The target, an adhesin sequence from Photobacterium: MYAINNDYYRGEITINTTISGSGVVQGYCWCLSSTSTTITIEIAEDQTIDSESLPLVGYGCSGWIYELPVTFEPDKIEVIIDTAMRLFRENKLIYLPAVTCSCSDL

The starting binder, a nanobody: EVQLVESGGGLVQAGGSLRLSCVASGITISDHVMAWYRQPPGNERDWVATIMGDDTFYADSVKGRFTVSRDNAKNTLYLQMNSLEPEDTATYYCWDLIYRIWGQGTLVTVSS

The predicted pose of the binder on its target:
């Protein structure tokens, strides 16, 4: 686990067999999760939601999502997060309302 | 109108090389996260490579053989494919993360 803290966002990252993280950007909570081929960053629109709370974006809250199809590389995680946060500031992330989970696509 | 058009596919013998192109129009791709996917005949679309700024990422199956790059002056994404194998046979698609759009694809056939 290590911390990221800069002028735009802050958070904590845990690196095991997968990577996870959580923090705050412009007062919004965010989380990071990974699979073997995808890194996902979600930012909750409701600023009263703690990053440790459930639900996540698309399950029980609305917000923004960044899905990157990559193989995990630990030394590039900060550039991945920085890119997601830049896109968030530029209003280029996909917005998902709480009810548009695509899980039904199977 | 935003559009991605792939080209450069064809028939090549195993061990050969091809370079695919994806020309973007209606957007400037220099600051976009973009990817290549491929769909082998009768199978699901698989991730191949991603470019994010100056950083590149590759599926294990293509690492060391394929190189993704971008020419900002031509607004074009490239996939250089070397040491091709029959299992690389697929329709290759360009994808833009920001607009979530696909090109129409270009077929690559690798014969043994």

The site combines target strand residues Y66 to P69 and I94, loop residues including V70, T71, E73 and K92, and a helical surface running from K76 to L87. Each chain is numbered sequentially, with no antibody scheme. Every structure and binding outcome here is a computer prediction, and none has been measured. Each variant is built on the best design so far, called the parent.

## Variant 1: F57G

The binder's F57, in CDR2, rests against target V70, K76 and I80. The predicted effect of F57G is highly unfavorable for binding. No reliable pose emerges, probably because glycine leaves this largely hydrophobic patch uncovered.

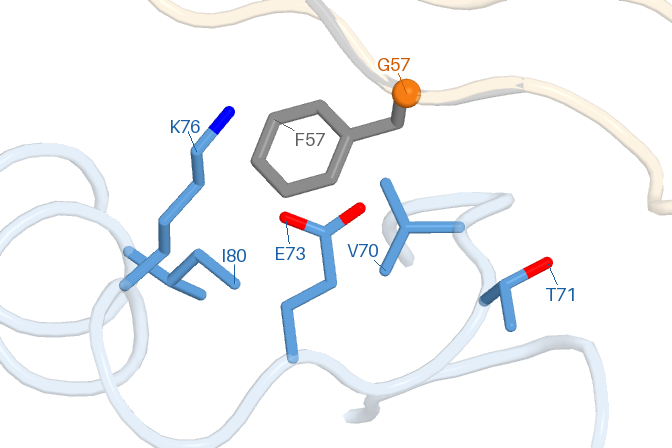
F57G overlaid on the parent's pose, with the old side chain gray, the new residue orange and target residues, including V70, K76 and I80, blue. Throughout, dashed lines are the polar contacts of just the one model drawn; the text follows the consensus of the predictions, so the two can differ.

## Variant 2: D55E + F57L

Near F57 in CDR2, D55 forms a salt bridge with target K76. With D55E + F57L, the complex is expected to be far less stable, and its pose is uncertain. Glutamate keeps the charge, so suspicion falls on the lost aromatic ring, though neither mutation is tested alone.

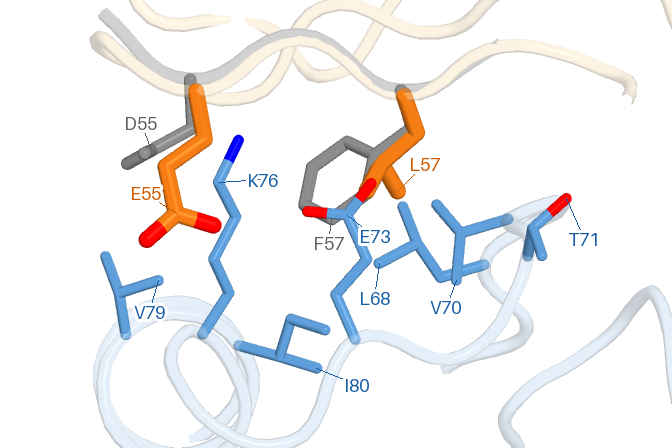
D55E + F57L overlaid on the parent's pose, near target V70, K76 and I80.

## Variant 3: D55V + F57W

The same salt bridge and ring, which meet at target K76, change again. Predicted binding goes up sharply, and this variant becomes the parent.

V55 lies against target K76 and V79, while W57 keeps the old ring's partners and adds E73. Broader nonpolar contact plausibly outweighs the lost salt bridge and some losses elsewhere at target P69 and V70. The gain belongs to the pair.

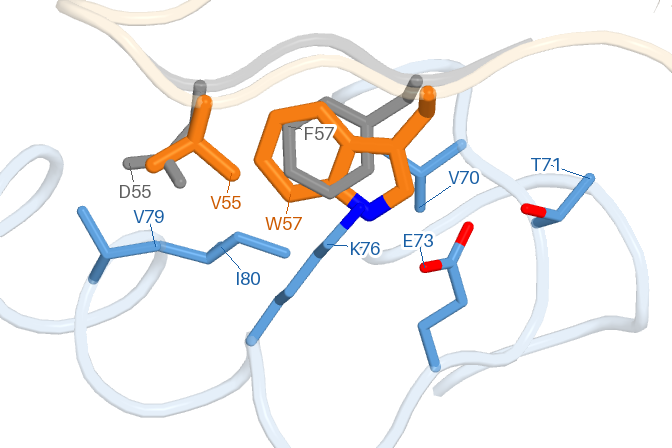
D55V + F57W beside target V70, E73, K76, V79 and I80.

## Variant 4: T56I + R100K

The backbone of T56, in CDR2, hydrogen-bonds to target K76, and R100, in CDR3, touches target I94. In this variant, the modelled interaction weakens.

Both contacts survive, so the mutated positions offer no clear explanation. Elsewhere, binder W57 gains target T71, while binder D31 loses its salt bridges to target R86 and K92.

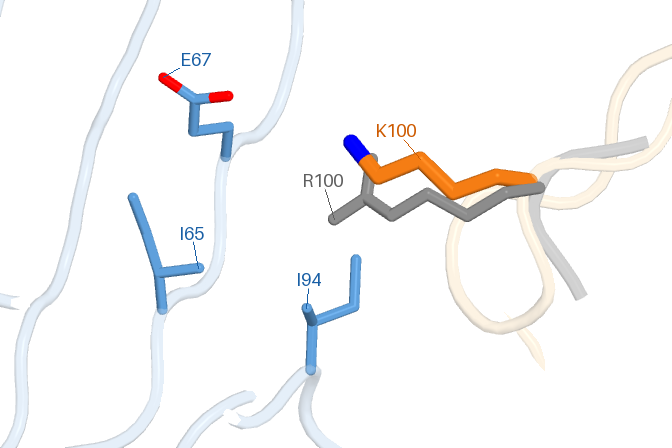
R100K near target I65, E67 and I94.

## Variant 5: D31Y + I98V

In CDR1, D31 pairs with target R86 and K92, close to the like-charged E90. In CDR3, I98 touches target L87. Checked in silico, D31Y + I98V looks like a major downgrade, with no dependable pose. A bulky neutral ring among charges, a shorter reach toward L87, or both could be responsible.

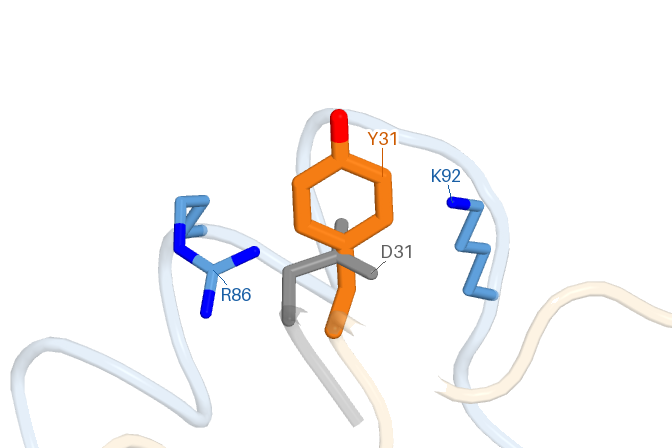
D31Y near target R86 and K92.

## Variant 6: V55G + W57V

Between them, binder V55 and W57 cover target V70, E73, K76, V79 and I80. The computed effect of shrinking both is strongly unfavorable for binding. The binder cannot be placed with confidence, presumably because so much packing surface is gone.

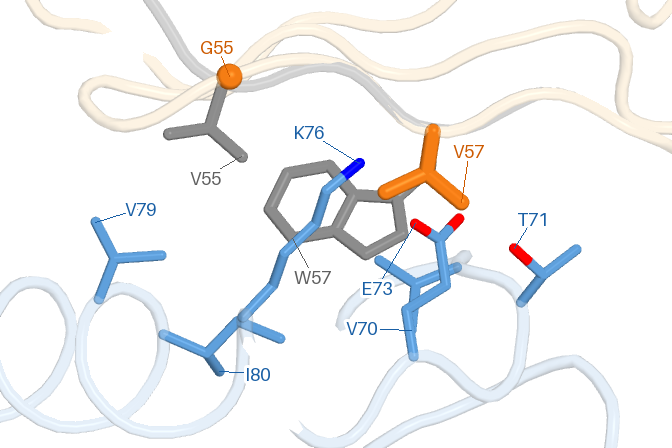
V55G + W57V overlaid on the parent's pose, near target V70, K76, V79 and I80.

## Variant 7: W57Y

W57 spans the target's loop at V70 and E73 and its helix at K76 and I80. If the binder takes tyrosine here, the complex is predicted to be much less stable. No convincing pose results, suggesting that a smaller, more polar ring cannot stand in for the broad indole.

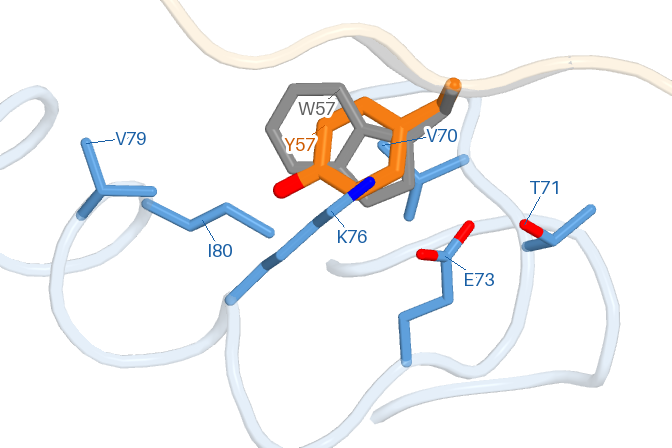
W57Y overlaid on the parent's pose, near target V70, E73, K76 and I80.

## Variant 8: V33P + L97I

V33, in CDR1, touches target L68, and L97, in CDR3, touches target Y66. With both mutations, predicted binding rises, giving a new parent.

The positions trade partners: P33 meets target Y66, and I97 meets L68 and P69. Rigid proline and branched isoleucine may together fit this hydrophobic strand better. Binder D31 loses its salt bridges and its closeness to target E90, so those bridges appear dispensable.

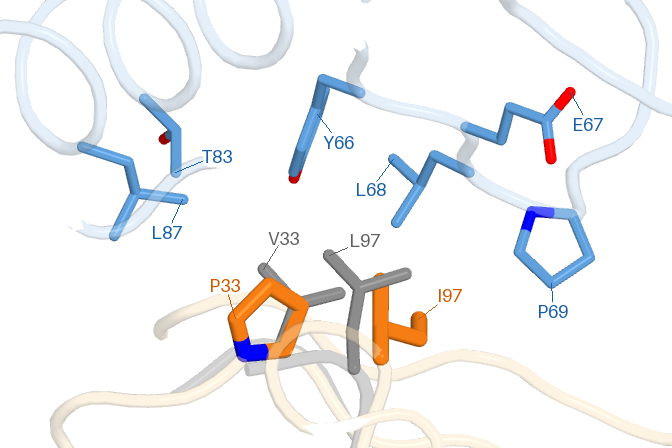
V33P + L97I along target Y66, L68 and P69.

## Variant 9: M52D

M52, in CDR2, leans on V79, I80 and T83 of the target helix. In the M52D variant, the computed interaction strengthens, and the mutation is carried forward.

D52 gives up V79 and I80 but stays against T83 and hydrogen-bonds to it. A carboxylate is a good partner for a threonine hydroxyl, which may explain the gain. Binder W47 also recovers a hydrogen bond to the backbone of target P69, and binder I97 reaches target Y66.

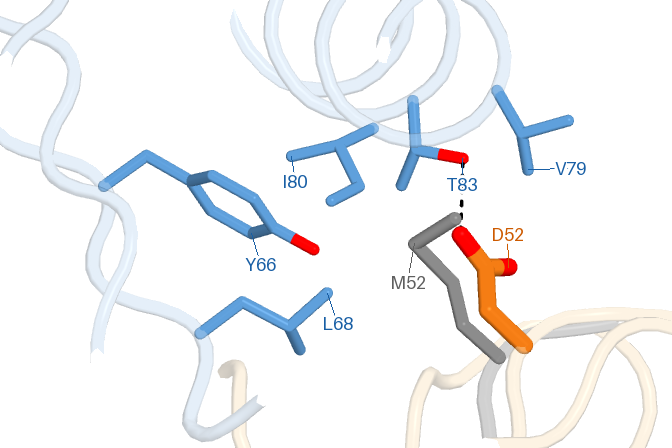
M52D beside target V79, I80 and T83.

## Variant 10: D52Y + I98N

Binder D52 bonds to target T83, while I98 contacts target L87. In silico, D52Y + I98N looks like a steep step down and yields no trustworthy pose. Tyrosine may crowd the helix, and polar asparagine is probably a poor neighbor for leucine.

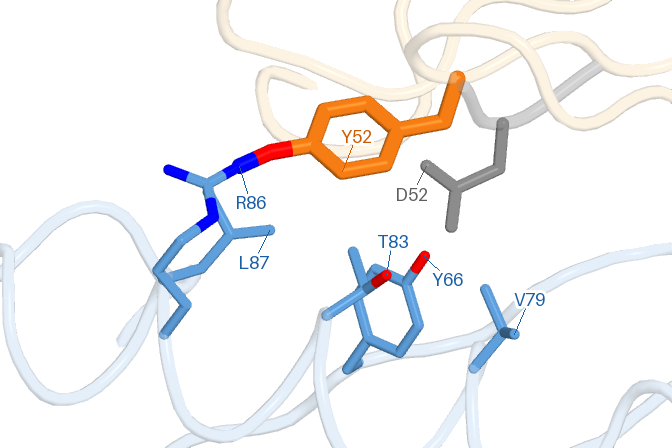
D52Y near target Y66, T83 and R86.

## Variant 11: V55N + W57Y

Binder V55 touches target K76 and V79, and W57 now reaches target L68 as well as its earlier partners. This pair of mutations is predicted to be very unfavorable for binding.

N55 hydrogen-bonds to target K76 but leaves V79, and Y57 loses L68 and I80. Hydrogen bonds from binder D31, W47 and T56 also disappear. The new polar contact apparently cannot repay these losses.

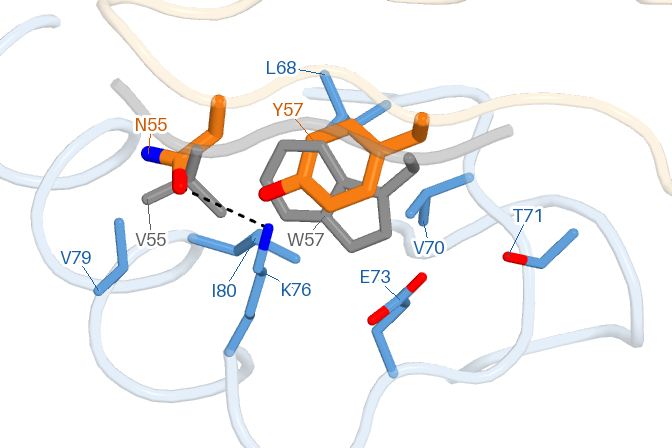
V55N + W57Y among target L68, K76, V79 and I80.

## Variant 12: R100K

In this parent, R100 forms a salt bridge with target E67 and lies against I94. With lysine there, the complex is expected to be about as stable as before, and the parent is kept.

K100 retains only the I94 contact, so the salt bridge seems to add little. This hints that T56I contributed to the decline in variant 4, although the parent was different.

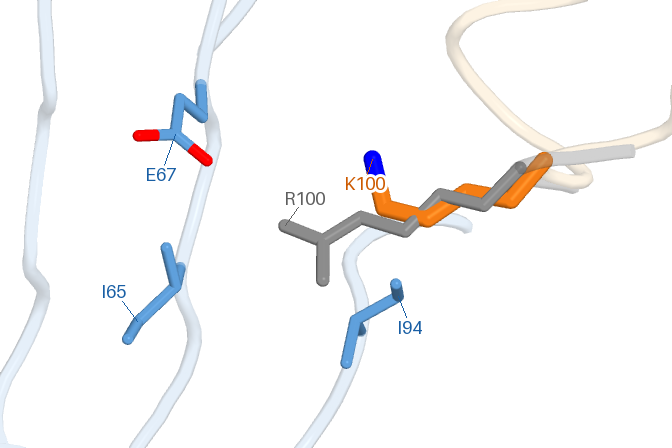
R100K beside target E67 and I94.

## Variant 13: I97Y + I98W

Binder I97 covers target Y66, L68 and P69, and I98 meets target L87. With aromatics at both positions, predicted binding goes down.

Y97 hydrogen-bonds to the backbone of target I65 and touches Y66 and L87, but gives up L68 and P69. W98 turns to target K92. Binder W47 and W57 also lose contacts, suggesting that the added bulk disturbs the fit beyond CDR3.

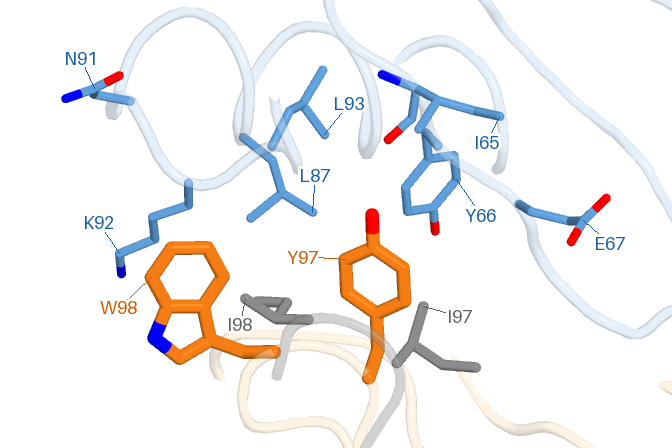
I97Y + I98W near target I65, Y66, L87 and K92.

## Variant 14: W57Y + R100P

Binder W57 sits between the target's loop and helix, while R100 engages target E67 and I94. In this variant, the modelled interaction is greatly weakened.

The pose shifts, leaving Y57 without a consistent partner and P100 just grazing target E67. W57Y was already damaging alone in an earlier parent, so proline's share is unclear.

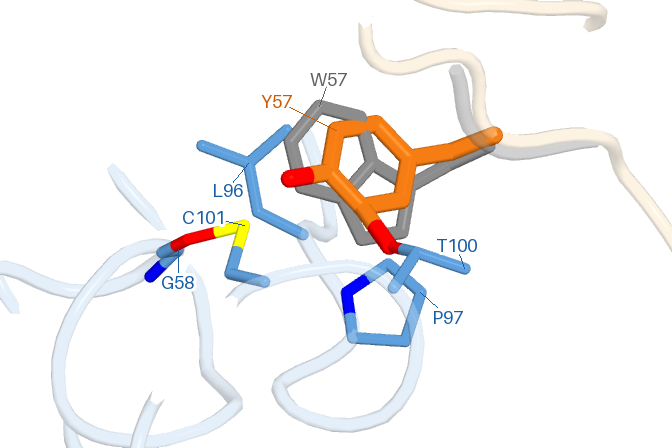
W57Y with the parent overlaid on the new pose, near target L96, P97 and T100.

## Variant 15: D31E + R100H

The backbone of binder D31 hydrogen-bonds to target R86, and R100 contacts target E67 and I94. Computationally, D31E + R100H looks like a wash, so the parent stays.

E31 keeps the backbone bond, and H100 keeps I94 without the salt bridge. Both surviving contacts seem to tolerate some change of side chain.

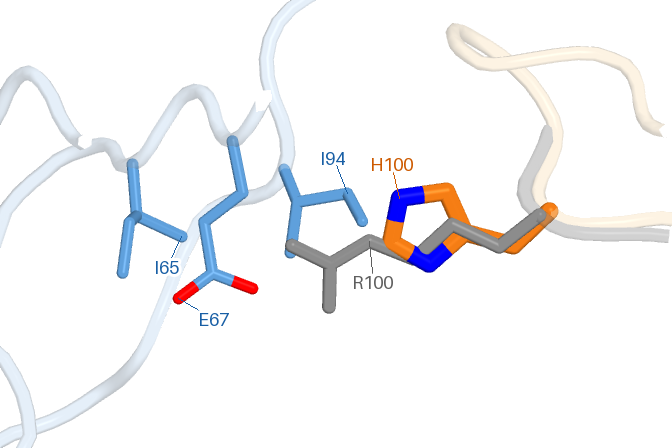
R100H beside target E67 and I94.

## Variant 16: T50Y

T50, in CDR2, tucks against target L68 and hydrogen-bonds to the backbone of P69. The predicted effect of T50Y is severely unfavorable, with no reliable pose. Tyrosine is probably too long for a spot so close to the strand.

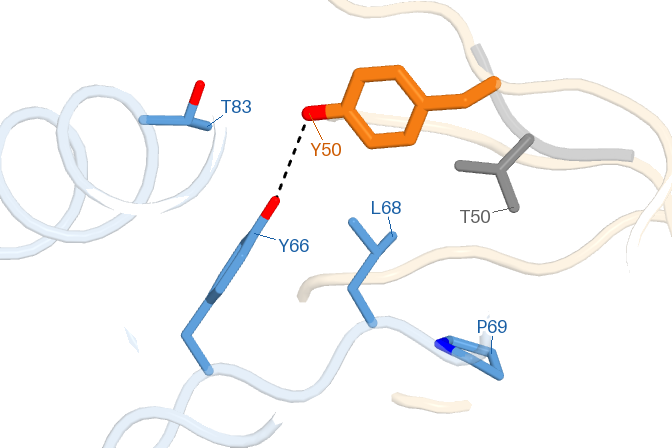
T50Y near target Y66, L68, P69 and T83.

## Variant 17: T56D + W57N

Binder T56 bonds through its backbone to target K76, next to the patch that W57 covers. Given both mutations, the complex is expected to be far less stable, and no clear pose emerges. Losing the indole is the likelier cause, though the new charge at 56 may contribute.

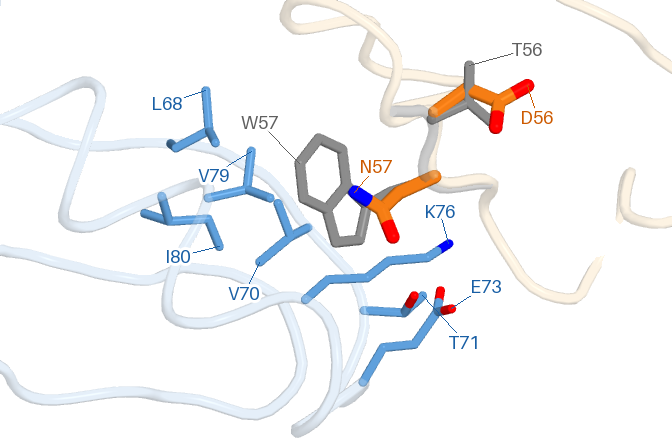
T56D + W57N overlaid on the parent's pose, near target V70, K76 and I80.

## What this target wants

The best design is variant 9, which carries V33P + M52D + D55V + F57W + L97I. It is predicted to bind far better than the start, through a confidently modelled interface.

Its sequence: EVQLVESGGGLVQAGGSLRLSCVASGITISDHPMAWYRQPPGNERDWVATIDGDVTWYADSVKGRFTVSRDNAKNTLYLQMNSLEPEDTATYYCWDIIYRIWGQGTLVTVSS

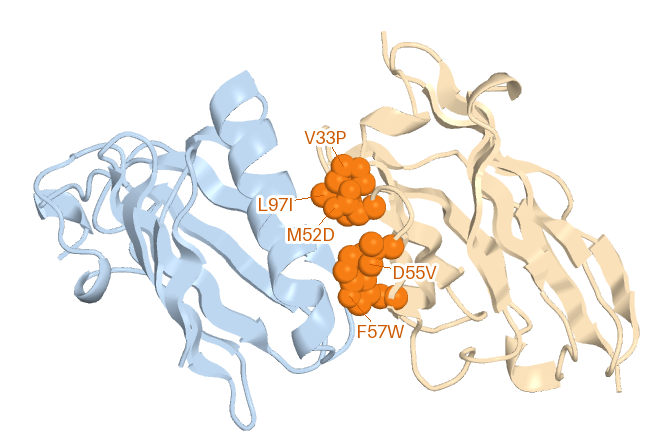
The final complex, with the target pale blue, the binder pale orange and side chains that differ from the start as orange spheres.

Above all, the predictions favor tryptophan at binder position 57, covering target L68, V70, E73, K76 and I80, together with valine at 55 against K76 and V79. Nearby they favor short hydrogen-bonding side chains: threonine at 50 for the target's P69 backbone and aspartate at 52 for its T83.

Compact nonpolar residues at binder 33, 97 and 98 suit the surface formed by target Y66, L68, P69 and L87. Framework Y37 and W47 also meet target P69, but are never varied. Binder 31 and 56 bond through their backbones, and 100 accepts arginine, lysine or histidine against target I94.

The predictions argue against smaller residues at 57, even tyrosine, and against a bulky ring at 50. Aromatics at 31, 52, 97 and 98 also fare poorly, though only paired mutations test them. Overall, close nonpolar fit and well-placed hydrogen bonds appear to matter more here than salt bridges.